Interviewer: The target is bacterial ribonuclease 3, with this sequence: MTQNLERLQRQIGYQFNQPALLKQALTHRSAAVKHNERLEFLGDAILNFIIAEALYHQFPKCNEGELSRMRATLVREPTLASLARQFELGDYLSLGPGELKSGGFRRESILADCVEAIIGAISLDSDLATTTKIVQHWYQAQLKQIQPGDNQKDPKTRLQEYLQGKRLPLPTYNVVEIKGEAHCQTFTVECYVKNIDRTFMGSGASRRKAEQAAAEKILQLLEMK

The starting minibinder is: MSQREVMERIIRALQDWLRGGREDPQPTVNILEMLLPRLEDEVLRRVLAEVIEALRNGEESAEELARMMIRRLRKIIEEL

A model of the two together, with the target as the first chain:
Amino acid sequence: MTQNLERLQRQIGYQFNQPALLKQALTHRSAAVKHNERLEFLGDAILNFIIAEALYHQFPKCNEGELSRMRATLVREPTLASLARQFELGDYLSLGPGELKSGGFRRESILADCVEAIIGAISLDSDLATTTKIVQHWYQAQLKQIQPGDNQKDPKTRLQEYLQGKRLPLPTYNVVEIKGEAHCQTFTVECYVKNIDRTFMGSGASRRKAEQAAAEKILQLLEMK
Amino acid sequence: MSQREVMERIIRALQDWLRGGREDPQPTVNILEMLLPRLEDEVLRRVLAEVIEALRNGEESAEELARMMIRRLRKIIEEL
Repeated sequence: MTQNLERLQRQIGYQFNQPALLKQALTHRSAAVKHNERLEFLGDAILNFIIAEALYHQFPKCNEGELSRMRATLVREPTLASLARQFELGDYLSLGPGELKSGGFRRESILADCVEAIIGAISLDSDLATTTKIVQHWYQAQLKQIQPGDNQKDPKTRLQEYLQGKRLPLPTYNVVEIKGEAHCQTFTVECYVKNIDRTFMGSGASRRKAEQAAAEKILQLLEMK
Repeated sequence: MSQREVMERIIRALQDWLRGGREDPQPTVNILEMLLPRLEDEVLRRVLAEVIEALRNGEESAEELARMMIRRLRKIIEEL
């Protein structure tokens, strides 16, 4: 009988009545037939509910769009992986040989999925009220720091949503120039919007940043930013 | 031999290999193979078996797996 999970239970702030649920939550599909994916599925839903409820009460004047963006930030893979690292979950994972050798114990997607699976496991071992208290405690710092803001969505996404909302064709992006040395490049991208029949230029240190800059110019024209 | 003592010897063997320049793993492999059946936990035995295989085959992953195994065992020992 292993004792390695007592430390983890103290770190997450919950002692399991059914230790097998925690063991299952820590088991990647590569390691066993009874693995964590169904727990992850349940935990994803519960996490989204808990965070949505917290934001609803914390920001009574924010509209649905602002609440949705803050929730997305708080439940995204990098945020969950950060929690997983705080719990040192990588040292508790059950991984198959290939996943172990490739460094799966530190992979963000595996770590994030494990956090959601643990939430699912806590809910099955207890109830929603208990799970809410545990998860709110984990997120205490992030909930304290999170602020509403238009710039949480990147400009490409905002432009896409604007055009889709108007049932207009989506924009087309092309890299037209790359300048500089390999370690200090400047990308220039053009963005074409068919319904306006114009091309807008953007520049940045990467293709992605250049595309965002081009989209931002179009948004300024369309929505008076 | 207690589970604590088994795990401490595994840690020592892995640390000796890591500190010894990681040139010849065979003495370490021999010790780990002797200790492997003494681990009671199935998950730990599975992980140790993969560490042994990586060491025996000179795999790039061997150092990272050894360090990960040490961290796992230390966390367990702290709770015993």

Designer: All structures and binding changes discussed here are computed predictions, not laboratory measurements.

Interviewer: How does E50W, in the binder's third helix, fare?

Designer: Predicted affinity is far lower than for the start. Binder E50 lies against target P97 and L100 and forms a salt bridge with K101. With tryptophan, no reliable binding arrangement emerges, perhaps because the ring is too bulky for this spot. The start remains the working design.

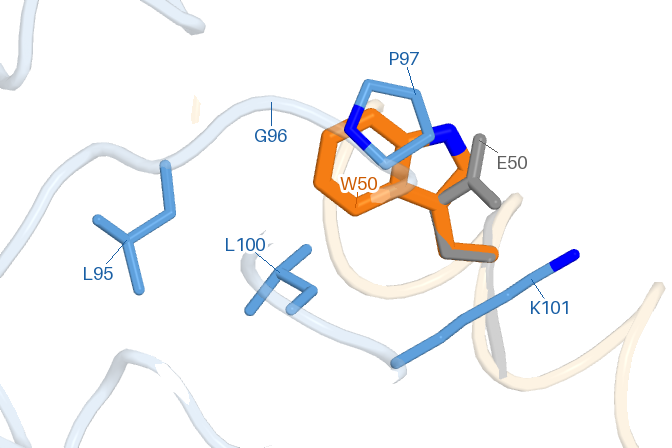
E50W laid onto the earlier pose, with the old side chain gray, the new one orange and target residues, including P97, L100 and K101, blue. In every panel, a dashed line is a polar contact in that particular model; the text follows the consensus of the predictions, so the two can differ.

Interviewer: What about D41S, in a loop?

Designer: The calculation disfavors it, so aspartate stays. Binder D41 rests against target T2, while the serine candidate cannot be placed with confidence. Serine may be too short to keep that contact.

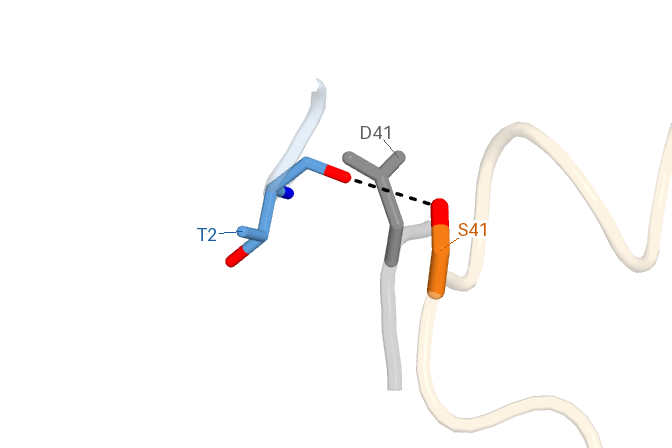
D41S beside target T2.

Interviewer: And R72F, in the fourth helix?

Designer: It is strongly disfavored and is set aside. Binder R72 touches target D91 and hydrogen-bonds to the backbone of L93. Phenylalanine's side chain cannot donate that bond, which may explain why its complex is uncertain.

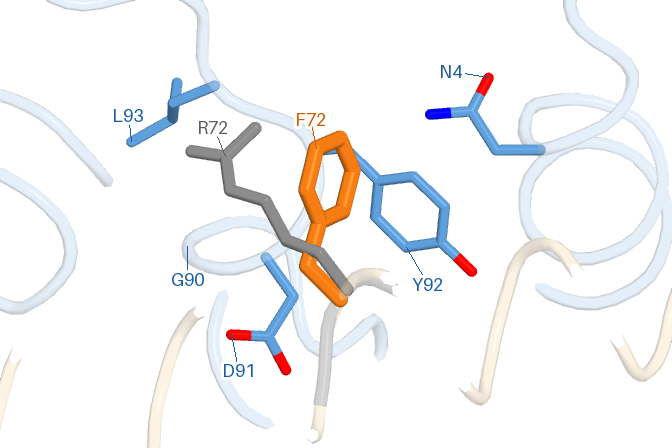
R72F overlaid on the earlier pose, near target D91 and L93.

Interviewer: What does E64N do in that helix?

Designer: It lowers predicted affinity sharply, so glutamate stays. Binder E64 meets target F105 and pairs its negative charge with R106. The neutral, shorter asparagine gives no dependable pose, suggesting that charge, reach or both matter here.

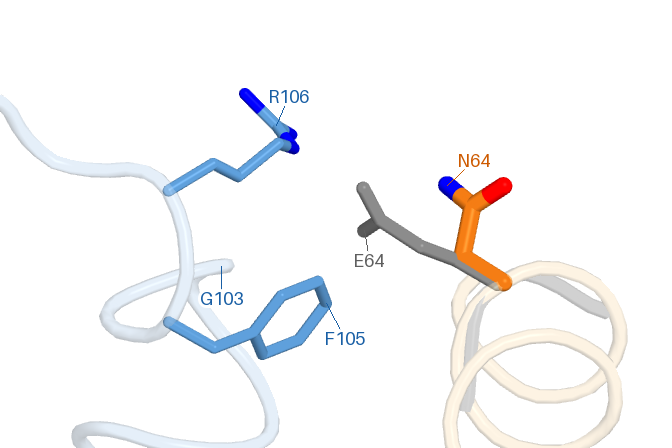
E64N overlaid on the earlier pose, near target F105 and R106.

Interviewer: How about M68I, one turn along?

Designer: The calculation heavily disfavors it, and methionine is retained. Binder M68 lies against the target's hydrophobic L100 and F105. Isoleucine is also hydrophobic, yet its candidate has no trustworthy placement. It branches near the backbone and may be unable to settle where a flexible methionine can.

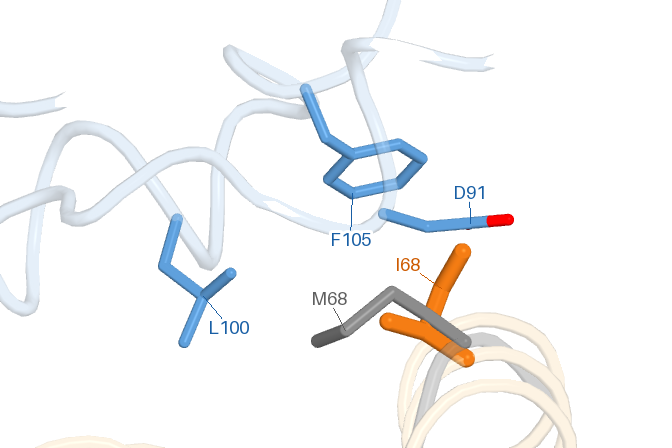
M68I with target D91, L100 and F105.

Interviewer: What happens with A54T, in the third helix?

Designer: Predicted affinity is higher, and this becomes the working design. Alanine has no consistent target contact, whereas threonine reaches target K101. Elsewhere, binder V43 gains contact with target S94, and binder E50 loses its salt bridge to K101. The added packing plausibly outweighs that loss.

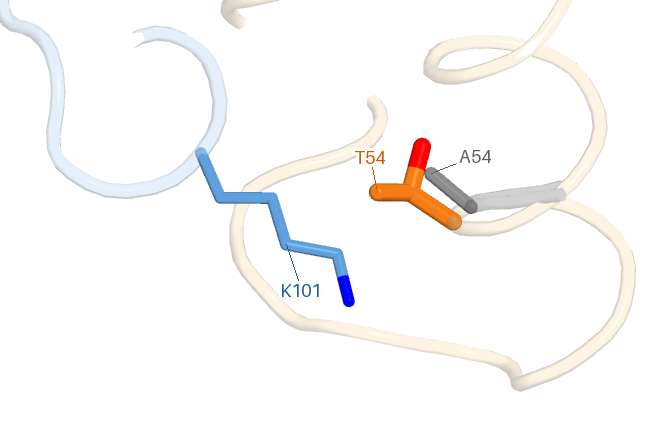
A54T beside target K101.

Interviewer: With T54 in place, what does R72V do?

Designer: Predicted affinity falls a long way, so arginine stays. In the working design, R72 hydrogen-bonds to the target backbone at G90, D91 and L93 and leans on D91 and Y92. Valine leaves the complex unresolved, probably because a short nonpolar side chain cannot supply those bonds.

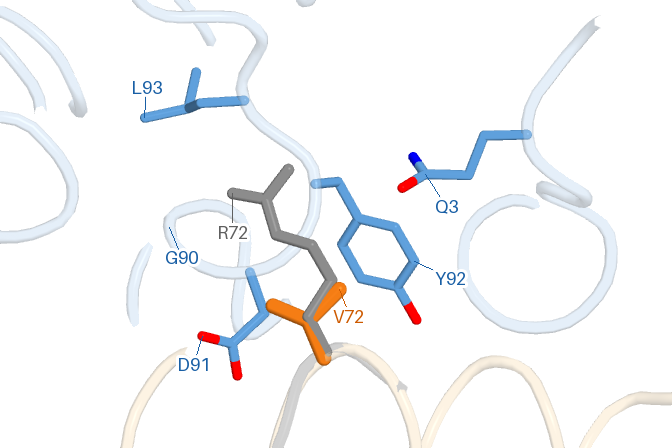
R72V overlaid on the earlier pose, near target G90, D91, Y92 and L93.

Interviewer: And E50V?

Designer: The calculation favors it, and it joins A54T in the working design. Valine keeps glutamate's contacts with target P97 and L100 and adds packing against K101, although binder V47 loses touch with L100. Proline, leucine and the stem of lysine offer a nonpolar surface. Given the tryptophan result, that surface seems to suit a compact hydrophobic residue.

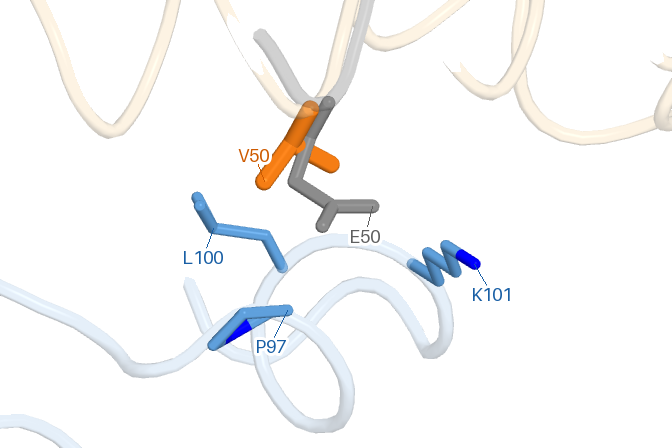
E50V with target P97, L100 and K101.

Interviewer: How does M68R compare?

Designer: Its predicted affinity is much lower, and it is dropped. Binder M68 now rests on target F105, while the arginine candidate has no credible pose. Arginine is long and flexible but brings charge to a hydrophobic patch. Together with isoleucine, it suggests this position needs both a nonpolar character and a suitable shape.

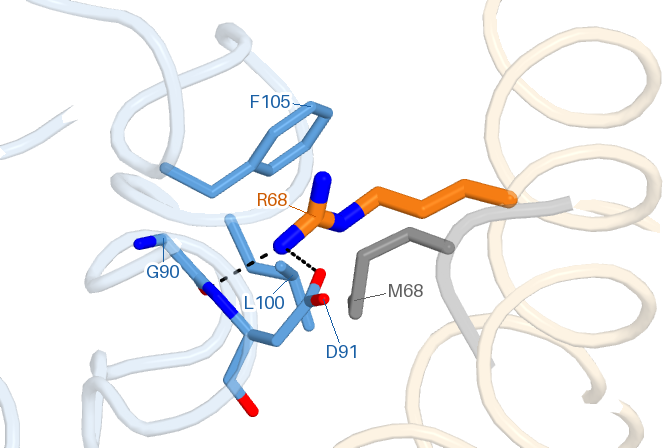
M68R with target D91, L100 and F105.

Interviewer: What about I76A, toward the end of the fourth helix?

Designer: It is strongly favored and is carried forward. Isoleucine only grazes target Q3 and N4, and alanine just brushes Q3, so the local contacts explain little. Elsewhere, binder E42 gains a backbone-to-backbone hydrogen bond with target M1, and binder E79 gains packing on target E6 and a hydrogen bond to its backbone. Binder R72 loses contact with target Y92, and E79 loses its salt bridge to target R10. The smaller side chain may let the binder settle better against the target's N-terminus.

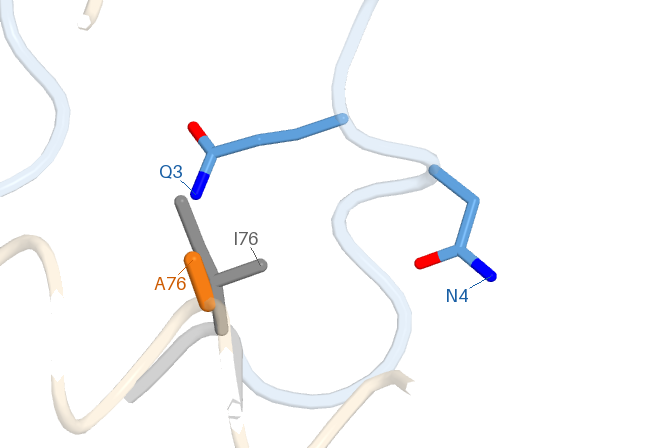
I76A near target Q3 and N4.

Interviewer: How does R72F fare on this background?

Designer: It is again strongly disfavored, and the working design stands. Arginine still touches target D91 and bonds to the backbone of G90, D91 and L93, while phenylalanine yields no convincing complex. As with valine, losing hydrogen-bond donors is the likely cost.

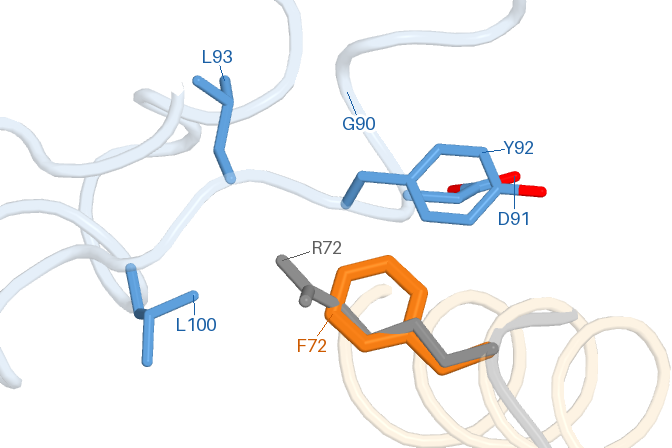
R72F overlaid on the earlier pose, near target G90, D91, L93 and L100.

Interviewer: And E40I, in the loop before the third helix?

Designer: Predicted affinity is about the same, so E40 stays. Glutamate skims target M1, and isoleucine packs against it. Chain ends are often mobile, so a hydrophobic contact there may be worth little.

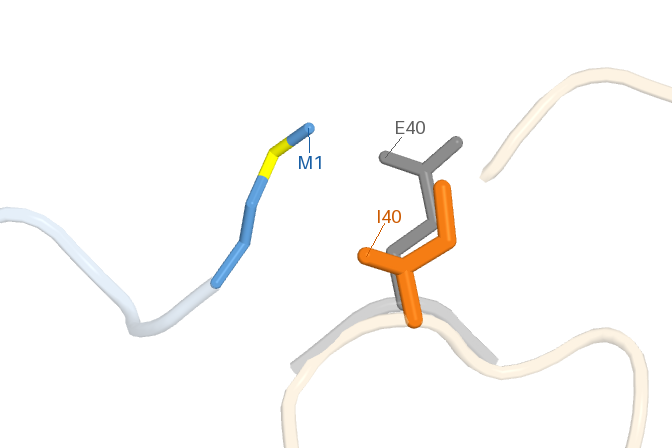
E40I beside target M1.

Interviewer: What comes of E79D, near the binder's C-terminus?

Designer: It is favored and enters the working design. Both acids hydrogen-bond to the backbone of target E6 and R7, but the packing shifts from L5 and E6 to E6 and R7. Backbone NH groups at the start of a helix are good partners for a carboxylate, and the shorter aspartate may meet them while giving up less flexibility.

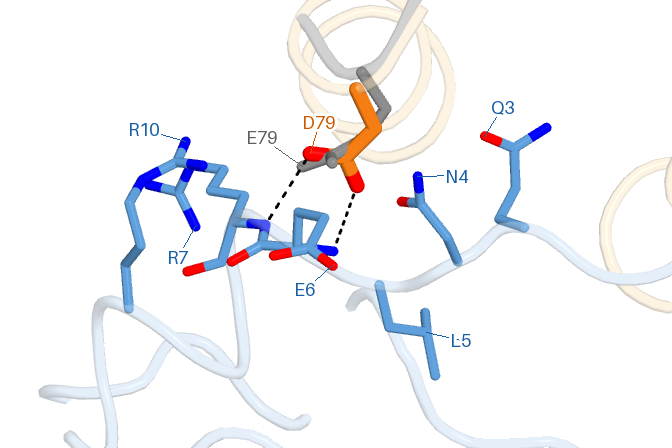
E79D with target L5, E6, R7 and R10.

Interviewer: What does R46F do in the third helix?

Designer: The calculation sees little difference, so arginine is kept. Binder R46 hydrogen-bonds to target S94, whereas phenylalanine lies against G96, P97 and L100. Binder V43 also loses its contact with S94. The gains and losses appear to cancel.

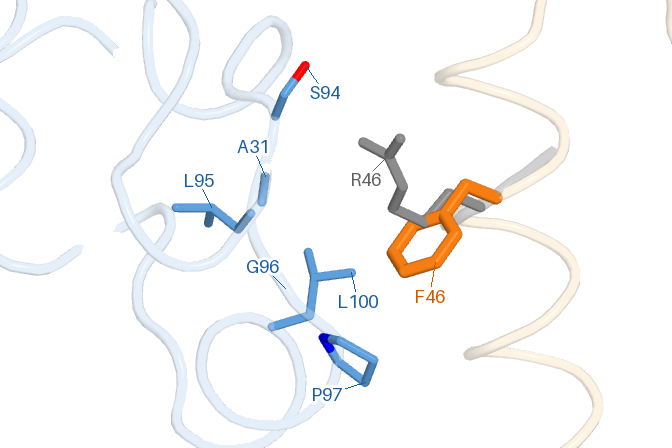
R46F with target S94, G96, P97 and L100.

Interviewer: And N57D, further along that helix?

Designer: Predicted affinity is essentially unchanged, and the change is not kept. Neither residue holds a lasting contact with the target. Binder E59 gains packing on target K101 while binder E64 loses packing on R106, apparently an even exchange.

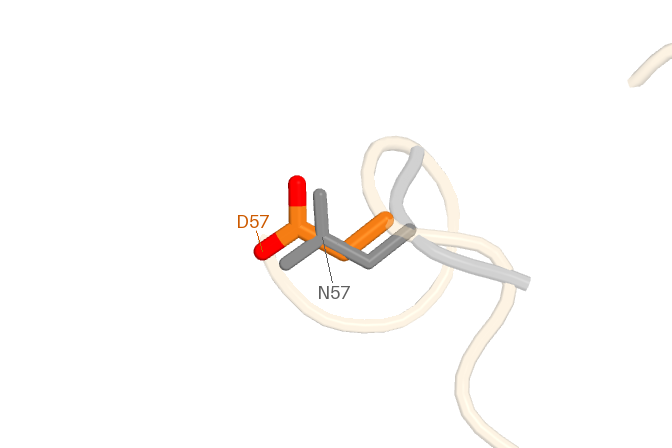
N57D, with no target residue close enough to be drawn.

Interviewer: Which candidate ranks highest overall?

Designer: The one carrying E50V+A54T+I76A+E79D, which has far higher predicted affinity than the start and a confidently modelled interface. Its sequence is: MSQREVMERIIRALQDWLRGGREDPQPTVNILEMLLPRLEDEVLRRVLAVVIETLRNGEESAEELARMMIRRLRKAIEDL

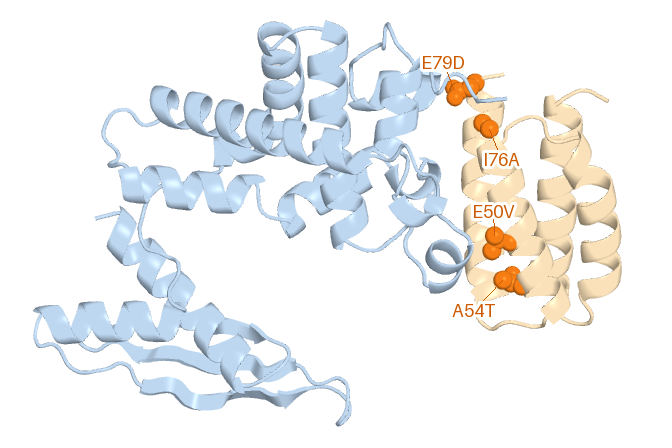
The whole final complex, with the target pale blue, the binder pale orange and side chains that differ from the start as orange spheres.

Interviewer: So what does this target want from a binder?

Designer: The predictions favor well-fitted nonpolar contact around target P97, L100, K101 and F105. On the binder, that means a compact valine at 50, threonine at 54 and flexible methionine at 68. Binder L65 also packs there, though no change tests it.

Around that patch, they favor binder R72 donating hydrogen bonds to the target backbone at G90, D91 and L93, and binder E64 facing target R106. By the target's N-terminus, they favor aspartate at binder positions 41 and 79 and a small alanine at 76. Other modelled salt bridges, whose importance is untested, link binder E53 and E59 to target K101, binder R71 and K75 to target D91, K75 also to target E88, and binder E78 to target R7.

On the binder, the predictions argue against a bulky ring at 50, nonpolar replacements at 72, isoleucine or arginine at 68, and shorter neutral residues at 41 and 64. Extra hydrophobic contact at 40 or 46, or a negative charge at 57, brings no predicted benefit.